The target was the bacterial ATP-dependent Clp protease adapter protein ClpS.

Target sequence: MPDLPDRADDAEVLSETASKLEKPKLYKVLLHNDDFTTMDFVVFILSHVFSRPEAESIAIMLQVHNEGVGVAGIYPYEIATMKADKATNLAKAREFPLLCTIEEE

Starting nanobody, numbered sequentially along the chain: QVQLVESGGGLVQAGDSLRLACAASGITFRIKAYGWFRQAPGKEREYIARISISDGSTYYADSVKGRYTISRDNAKNTAYLQMNSLKPEDTANYYCAAAVRRPNSPFRGSETYWGQGTQVTVSS

The two are predicted to dock like this:
């Protein structure tokens, strides 16, 4: 019968594999002020795409308006991309020029 | 309340330059920003450039970045779009827009006024 692997060797291999696992990188989704996208639409996007409560949606919309940029949410790459694309497509459908970008946190 | 008149469009050759102007009249002291948009036949309107009145900051779409420059002359209430290295793909109707602050309500944002457009045609 073949010998069973040494448990110390198995634990070391599993430990090295576990130590190489990194926490997922997170990405901010940024909304940029353009002065042509309405404030109501920005609130709508924050509520319906980014699932923000109404009070937070208004606060973030005001940050975008007053500071030029606001963080809509923070997600893993695939989700951040999906949400940015959804927001962009909704803006295009209403002919608003809303710019959504993502950047690593 | 604000009227915008574009000028400077026309027919040019690929590689040429062209300068568009957007003259604003009316309640121009409430203008917060000027923007340029373009629309080719059968395509969606494209937002291509913006300049903020308060700090002069600019935005450019990737399709025009490095070739177009937006500027303003506040004394003349006029925005400009300098377009260099023009390509046939730049052929479109070009619209100026102005974002105008609404009075008496900081949370109501701004109202957008549009010009009638000026045609730019770039032949190869």
């Amino acid at each position: 019968m073949p010998d069973l692997p040494d448990r110390a060797d198995d634990a070391e291999v599993l430990s090295e594999t576990a130590s190489k696992l990194e926490k997922p990188k997170l990405y901010k989704v940024l909304l940029h002020n353009d002065d042509f996208t309405t404030m109501d639409f920005v609130v709508f996007i924050l509520s319906h795409v980014f699932s923000r409560p109404e009070a937070e949606s208004i606060a973030i919309m005001l940050q975008v308006h007053n500071e030029g940029v606001g963080v809509a949410g923070i997600y893993p790459y695939e989700i951040a991309t999906m949400k940015a694309d959804k927001a962009t497509n909704l803006a295009k459908a209403r002919e608003f020029p809303l710019l959504c970008t993502i950047e690593e946190e | 309340q604000v009227q915008l008149v574009e000028s400077g469009g026309g027919l040019v050759q690929a590689g040429d330059s062209l300068r568009l102007a957007c003259a604003a009249s009316g309640i121009t002291f409430r203008i917060k920003a000027y923007g340029w948009f373009r629309q080719a036949p059968g395509k969606e309107r494209e937002y291509i450039a913006r300049i903020s009145i308060s700090d002069g900051s600019t935005y450019y779409a990737d399709s025009v970045k490095g070739r177009y420059t937006i500027s303003r002359d506040n004394a003349k209430n006029t925005a400009y779009l300098q377009m260099n290295s023009l390509k046939p793909e730049d052929t479109a109707n070009y619209y100026c827009a102005a974002a105008v602050r609404r009075p008496n309500s900081p949370f109501r944002g701004s109202e957008t006024y549009w010009g009638q457009g000026t045609q730019v045609t770039v032949s190869s």

All structures and effects on binding described here were computed, not measured.

Trial 1 made the substitution T112I in the nanobody's CDR3, where the threonine lay against target F36. The variant was a poorer predicted binder than the parent, meaning the best design so far, and was dropped. It could not be placed reliably on the target, which left the cause unclear.

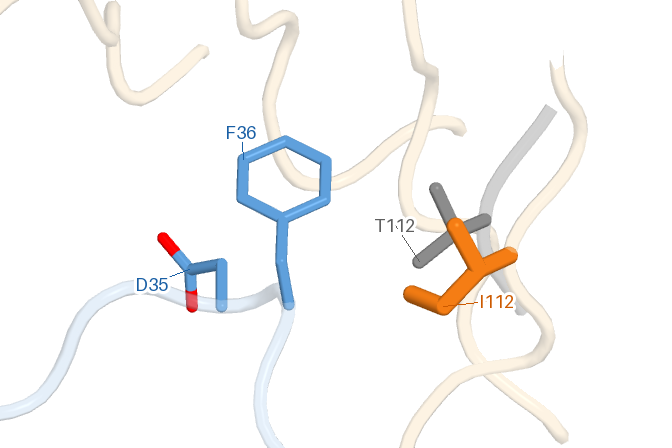
T112I beside target D35 and F36, with the old side chain gray, the new one orange and target residues blue. These views use one predicted model apiece and draw its polar contacts as dashes; the text follows the consensus of the predictions, so the two can differ.

Trial 2 combined two CDR3 substitutions, F107P/T112I, at residues that touched target L62 and F36, respectively. The modelled interaction got much weaker, with no dependable binding arrangement. Proline may have constrained the loop unfavorably, but it was not tested alone.

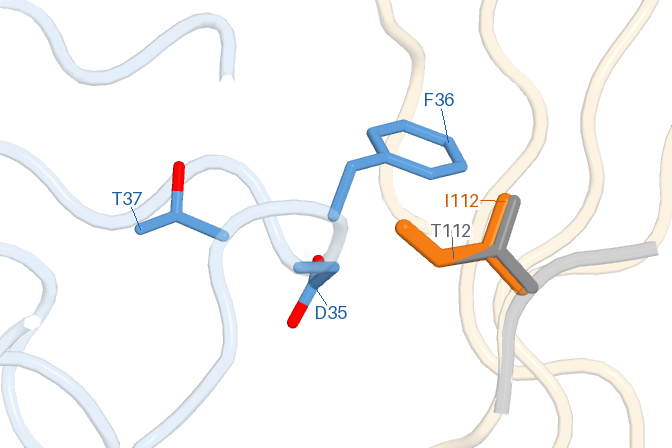
T112I near target D35, F36 and T37, overlaid on the parent's pose.

Trial 3, Y34F/R108K, altered two marginal contacts: Y34 in CDR1 grazed target F36, and R108 in CDR3 grazed target M39. Predicted binding was essentially unchanged, and the parent stayed. Both new residues remained peripheral. Framework F37 and Y47 lost contact with target F36, and Y47 also with target D34, at no evident net cost.

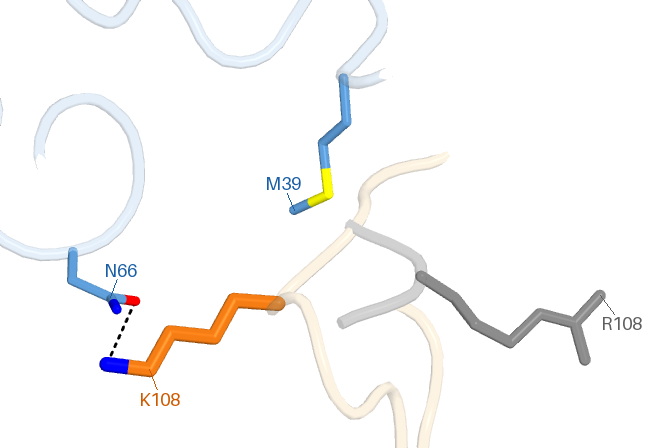
R108K near target M39 and N66, with the parent overlaid on the variant's pose.

Trial 4, F107M, replaced the ring resting on target L62. It made little difference to the modelled interaction and was not kept. Methionine reached the same leucine, suggesting that this hydrophobic contact did not require an aromatic ring.

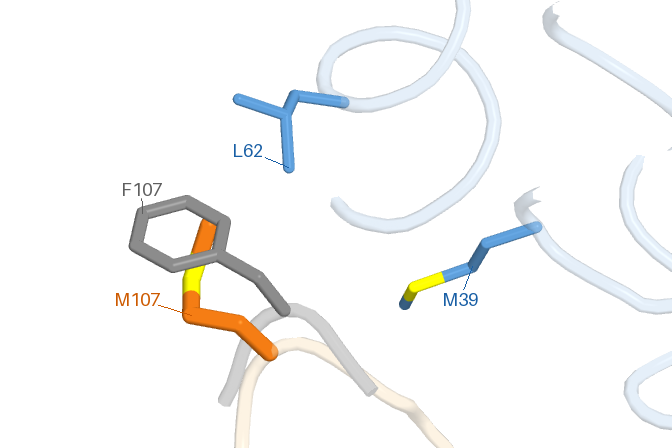
F107M with target M39 and L62.

Trial 5 was G35S/R50K. G35 in CDR1 lay just within reach of target F36, while R50 in CDR2 pressed against target D34 and F36 and formed a salt bridge with D35. The pair was expected to hurt badly, and no credible complex emerged. Lysine may have been unable to match arginine's reach and flat guanidinium group, or serine may have crowded the target's ring.

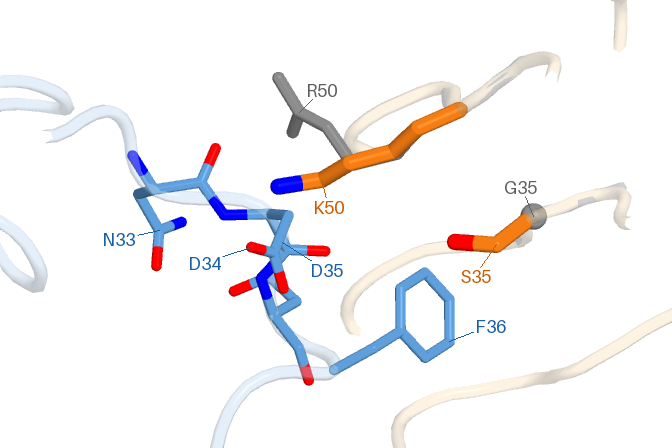
G35S/R50K near target D34, D35 and F36, overlaid on the parent's pose.

Trial 6, A99H, enlarged a CDR3 residue that sat against target D35 and F36. The result was a far poorer predicted binder with an uncertain placement. A space suited to a methyl group probably could not take an imidazole ring.

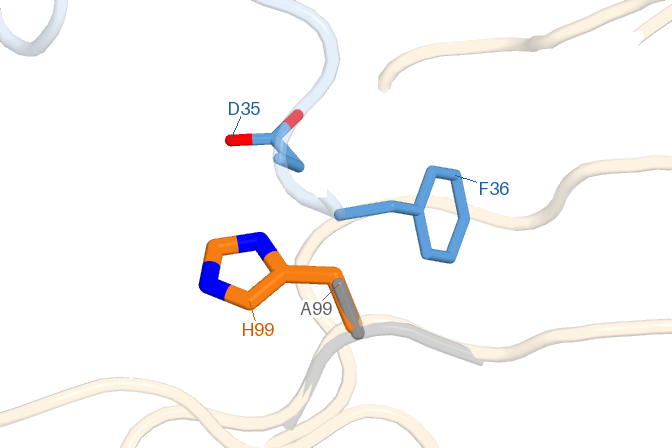
A99H beside target D35 and F36, overlaid on the parent's pose.

Trial 7, F107V, returned to the residue touching target L62. Modelled binding held about level, so the parent remained. Valine met target M39 instead, and binder Y47 lost its contact with target F36. Position 107 seemed able to trade one small hydrophobic contact for another.

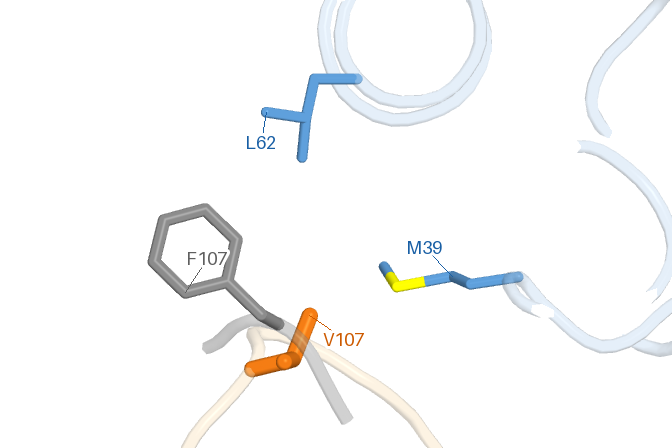
F107V with target M39 and L62.

Trial 8, P106G/F107Y, changed a CDR3 proline that brushed target M39 along with the phenylalanine on target L62. The modelled interaction got stronger, and this variant became the parent. The nanobody shifted, and Y107 lay against target M39, D40, V43, I58 and M61 while hydrogen-bonding to E54. Binder R108 gained a salt bridge to target E54, R101 reached target M39, and R50 moved its packing from target D34 to D35. Binder K32 lost its salt bridge to target D35, and S110 its hydrogen bond to that residue's backbone. Glycine's flexibility may have let tyrosine settle onto this largely hydrophobic helical patch, although neither substitution was isolated.

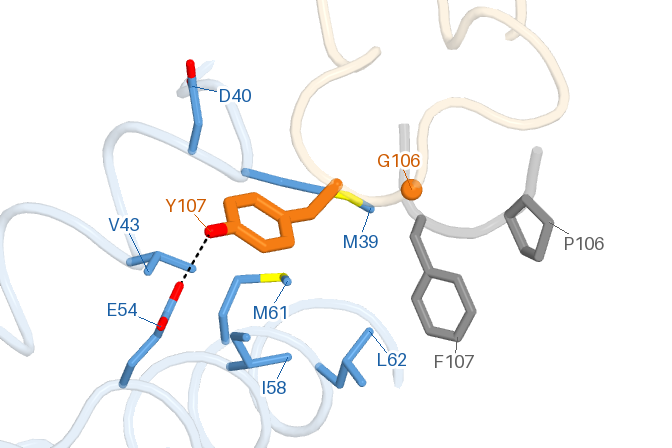
P106G/F107Y with target M39, D40, V43, E54, I58, M61 and L62.

Trial 9, A99S/T112G, changed two residues contacting target F36; in the new parent, T112 also hydrogen-bonded to its backbone. This was a much poorer predicted binder, lacking a reliable pose. Adding polarity at one position and removing a side chain at the other plausibly spoiled the ring's nonpolar surroundings.

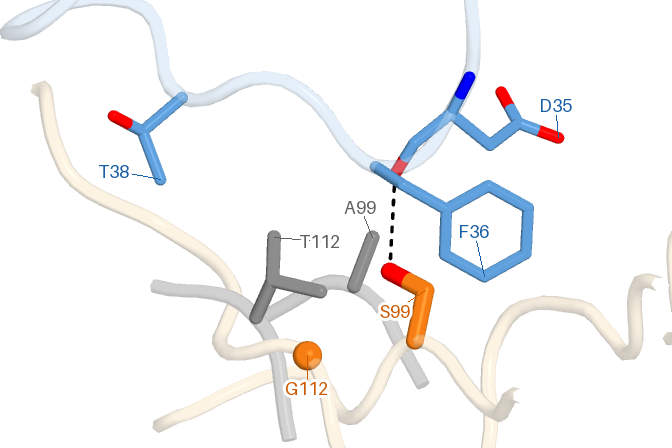
A99S/T112G with target D35, F36 and T38.

Trial 10, Y107F/T112I, removed hydroxyl groups from the tyrosine bonded to target E54 and the threonine bonded to the backbone of target F36. The modelled interaction weakened sharply, and the new contacts could not be trusted. Lost hydrogen bonding was one possible cause, but the two effects could not be separated.

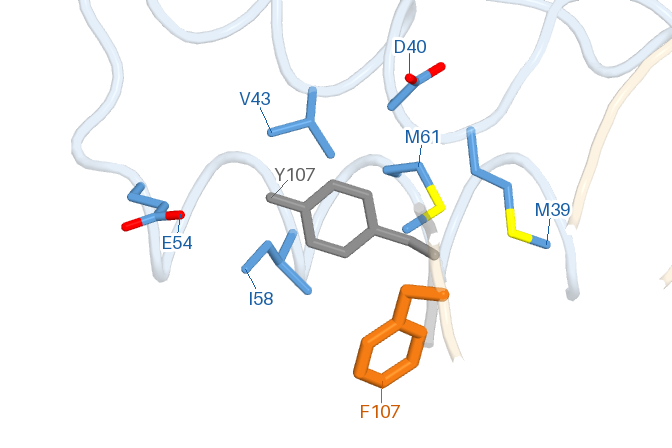
Y107F among target M39, E54, I58 and M61, overlaid on the parent's pose.

Trial 11 introduced A97Y/S110N in CDR3. A97 touched target F36, while S110 lay against target T38 and M39 and hydrogen-bonded to the M39 backbone. The substitutions were expected to hurt greatly and gave no convincing complex. Both added bulk where there was probably little room.

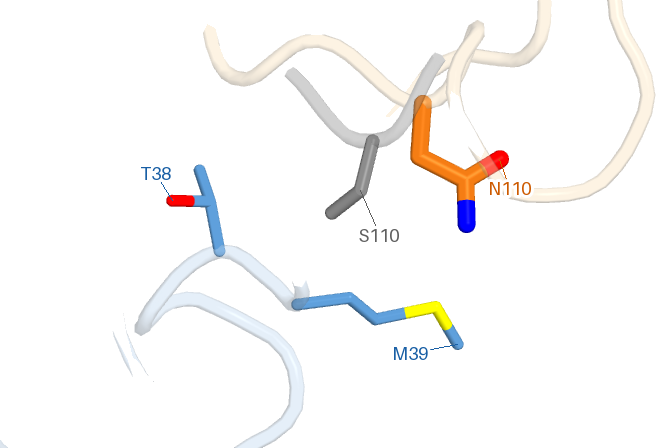
S110N beside target T38 and M39, overlaid on the parent's pose.

Trial 12, S110T/T112I, altered the residues bonded to the target backbone at M39 and F36. Modest as these changes looked, the variant was a far poorer predicted binder with no settled placement. An extra methyl group at position 110 may have disturbed a close fit, though isoleucine could also have contributed.

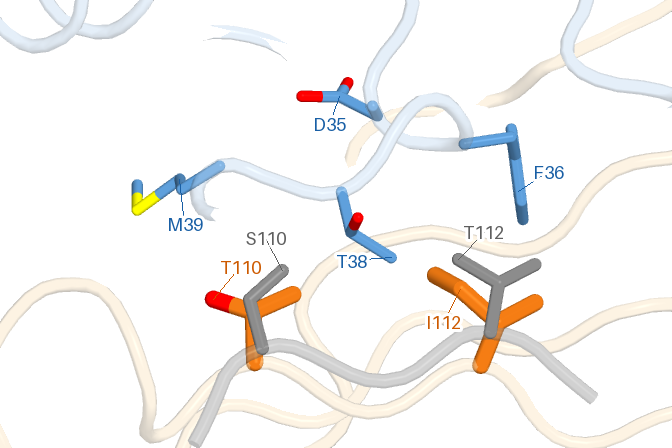
S110T/T112I with target D35, F36, T38 and M39.

Trial 13, Y107S/S110G, shortened both the tyrosine on the target's helical patch and the serine beside target T38 and M39. The modelled interaction became much weaker, and its geometry was uncertain. Losing the broad ring surface, the hydroxyl at position 110 or both likely left CDR3 with too little to hold on by.

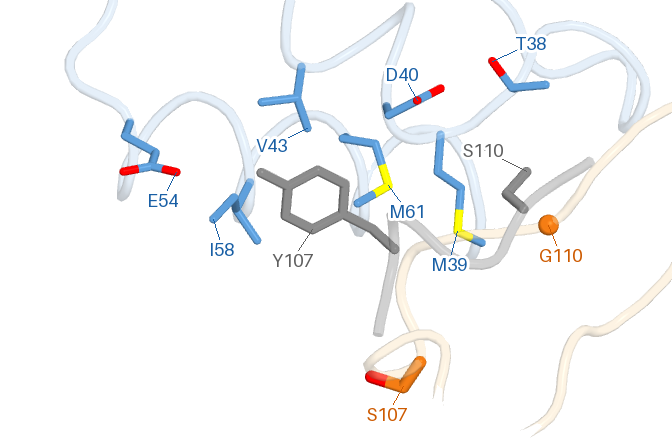
Y107S/S110G near target T38, M39, V43, I58 and M61, overlaid on the parent's pose.

Trial 14 tested R108K alone, at an arginine that now formed a salt bridge with target E54. The substitution was expected to help and was carried forward. Lysine gave up that bridge and only skimmed target D40, so the contacts did not explain the gain. The same change had been part of a neutral pair in trial 3, before the pose shifted.

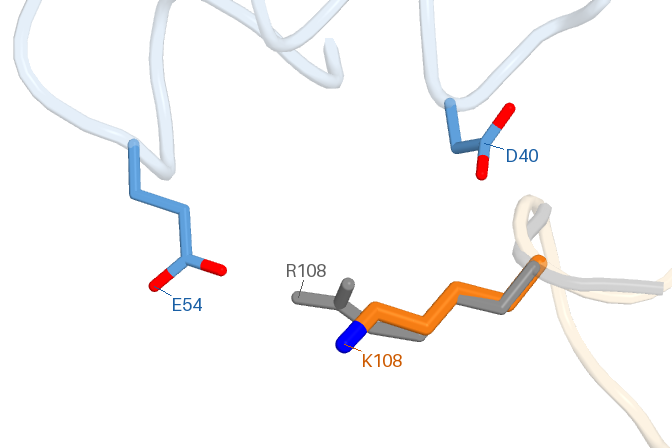
R108K with target D40 and E54.

Trial 15 was Y107N/T112W. Y107 still covered the helical patch, though without its hydrogen bond to target E54, and T112 still held target F36. The variant was a much poorer predicted binder and could not be positioned with confidence. Asparagine was probably too small and polar for the patch, and tryptophan may have been too large for its site.

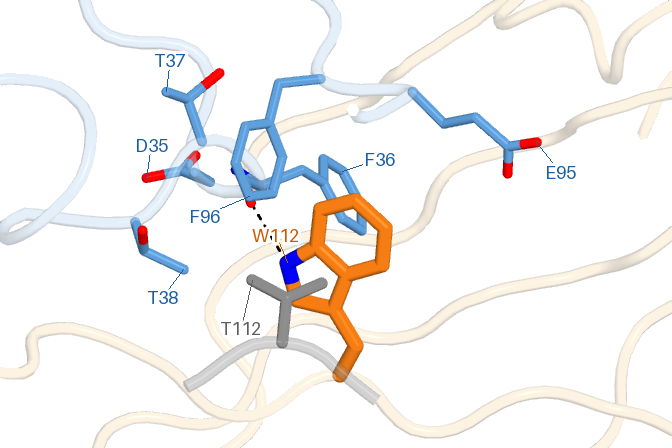
T112W with target D35, F36, T38, E95 and F96.

Trial 16, R101I/T112I, replaced the CDR3 arginine resting on target M39 and the threonine bonded to target F36. The modelled interaction strengthened, making this the new parent. I101 scarcely reached target M39, while I112 lost the backbone hydrogen bond but touched both target F36 and T38. Framework R45 gained packing and a backbone hydrogen bond with target E95. Because every earlier variant containing T112I had fared worse, isoleucine's value probably depended on the pose and accompanying substitutions. R101I could equally have supplied the gain.

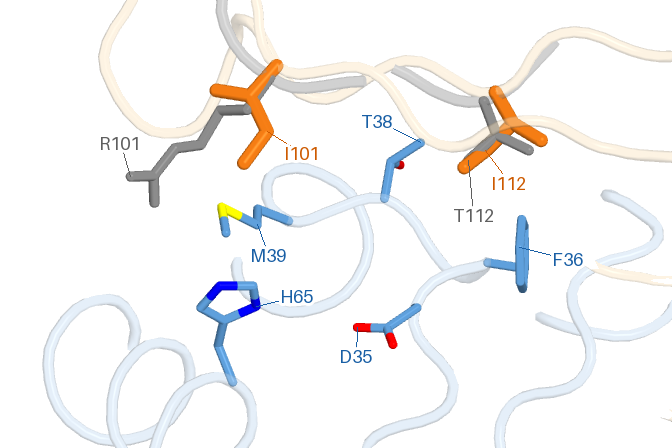
R101I/T112I with target D35, F36, T38, M39 and H65.

Trial 17, Y34H/G35L, changed two CDR1 residues at the fringe of target F36. The pair was expected to hurt severely, and no trustworthy pose resulted. As in trial 5, a side chain at binder position 35 may have intruded on the ring's space, but in both cases a second substitution clouded the interpretation.

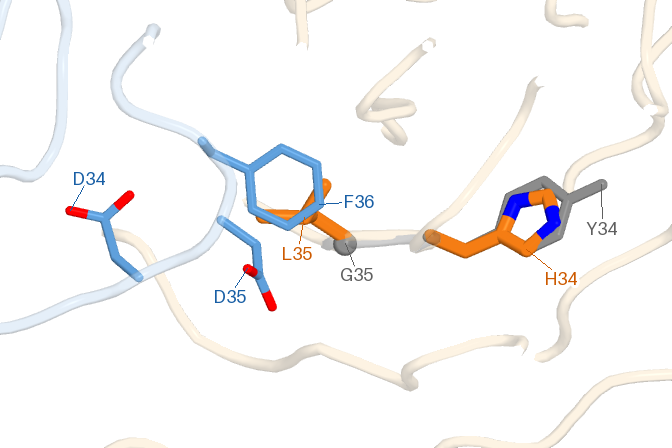
Y34H/G35L near target D34, D35 and F36, overlaid on the parent's pose.

Trial 18, E111Y, replaced a CDR3 glutamate that made only glancing contact with target T38. The modelled interaction got far weaker, with no reliable arrangement. So slight a contact did not account for the loss; the glutamate may instead have supported the loop's shape.

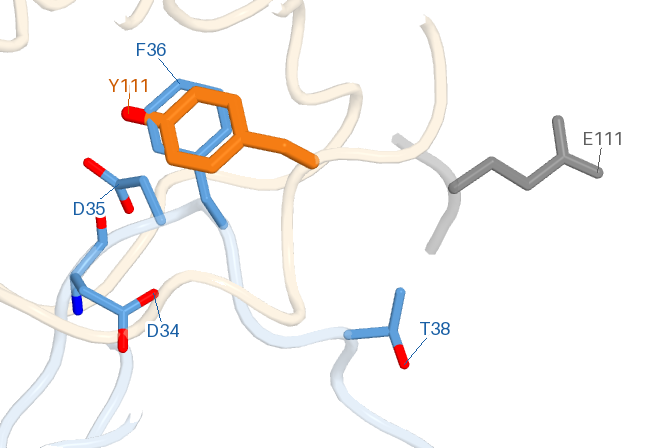
E111Y near target D34, D35, F36 and T38, overlaid on the parent's pose.

The best design came from trial 16 and carried R101I/P106G/F107Y/R108K/T112I. It was a far better predicted binder than the starting nanobody, although confidence in its modelled interface was only moderate.

Final sequence: QVQLVESGGGLVQAGDSLRLACAASGITFRIKAYGWFRQAPGKEREYIARISISDGSTYYADSVKGRYTISRDNAKNTAYLQMNSLKPEDTANYYCAAAVIRPNSGYKGSEIYWGQGTQVTVSS

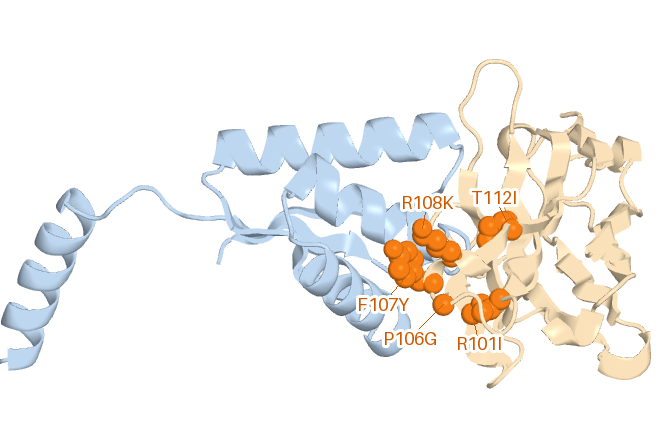
The final complex, with the target pale blue, the nanobody pale orange and side chains that differ from the start as orange spheres.

Overall, the predictions favored a binder that enclosed target F36 with aromatic framework residues F37 and Y47, small alanines at 97 and 99, and, in the final context, I112. The two aromatics also covered target P97. Complementary charges surrounded this core, with binder R50 pairing with target D35, R45 with target E95, and E44 with target K92. On the target's helical patch of M39, D40, V43, I58 and M61, the preferred binder residue was tyrosine at 107, flanked by glycine and lysine, with a small serine at 110 bonding to the target's M39 backbone.

The predictions argued against histidine at binder position 99 and tyrosine at 111. On the less direct evidence of paired substitutions, they also favored keeping R50, Y107 and S110, leaving positions 35 and 97 small, and avoiding both glycine and tryptophan at 112.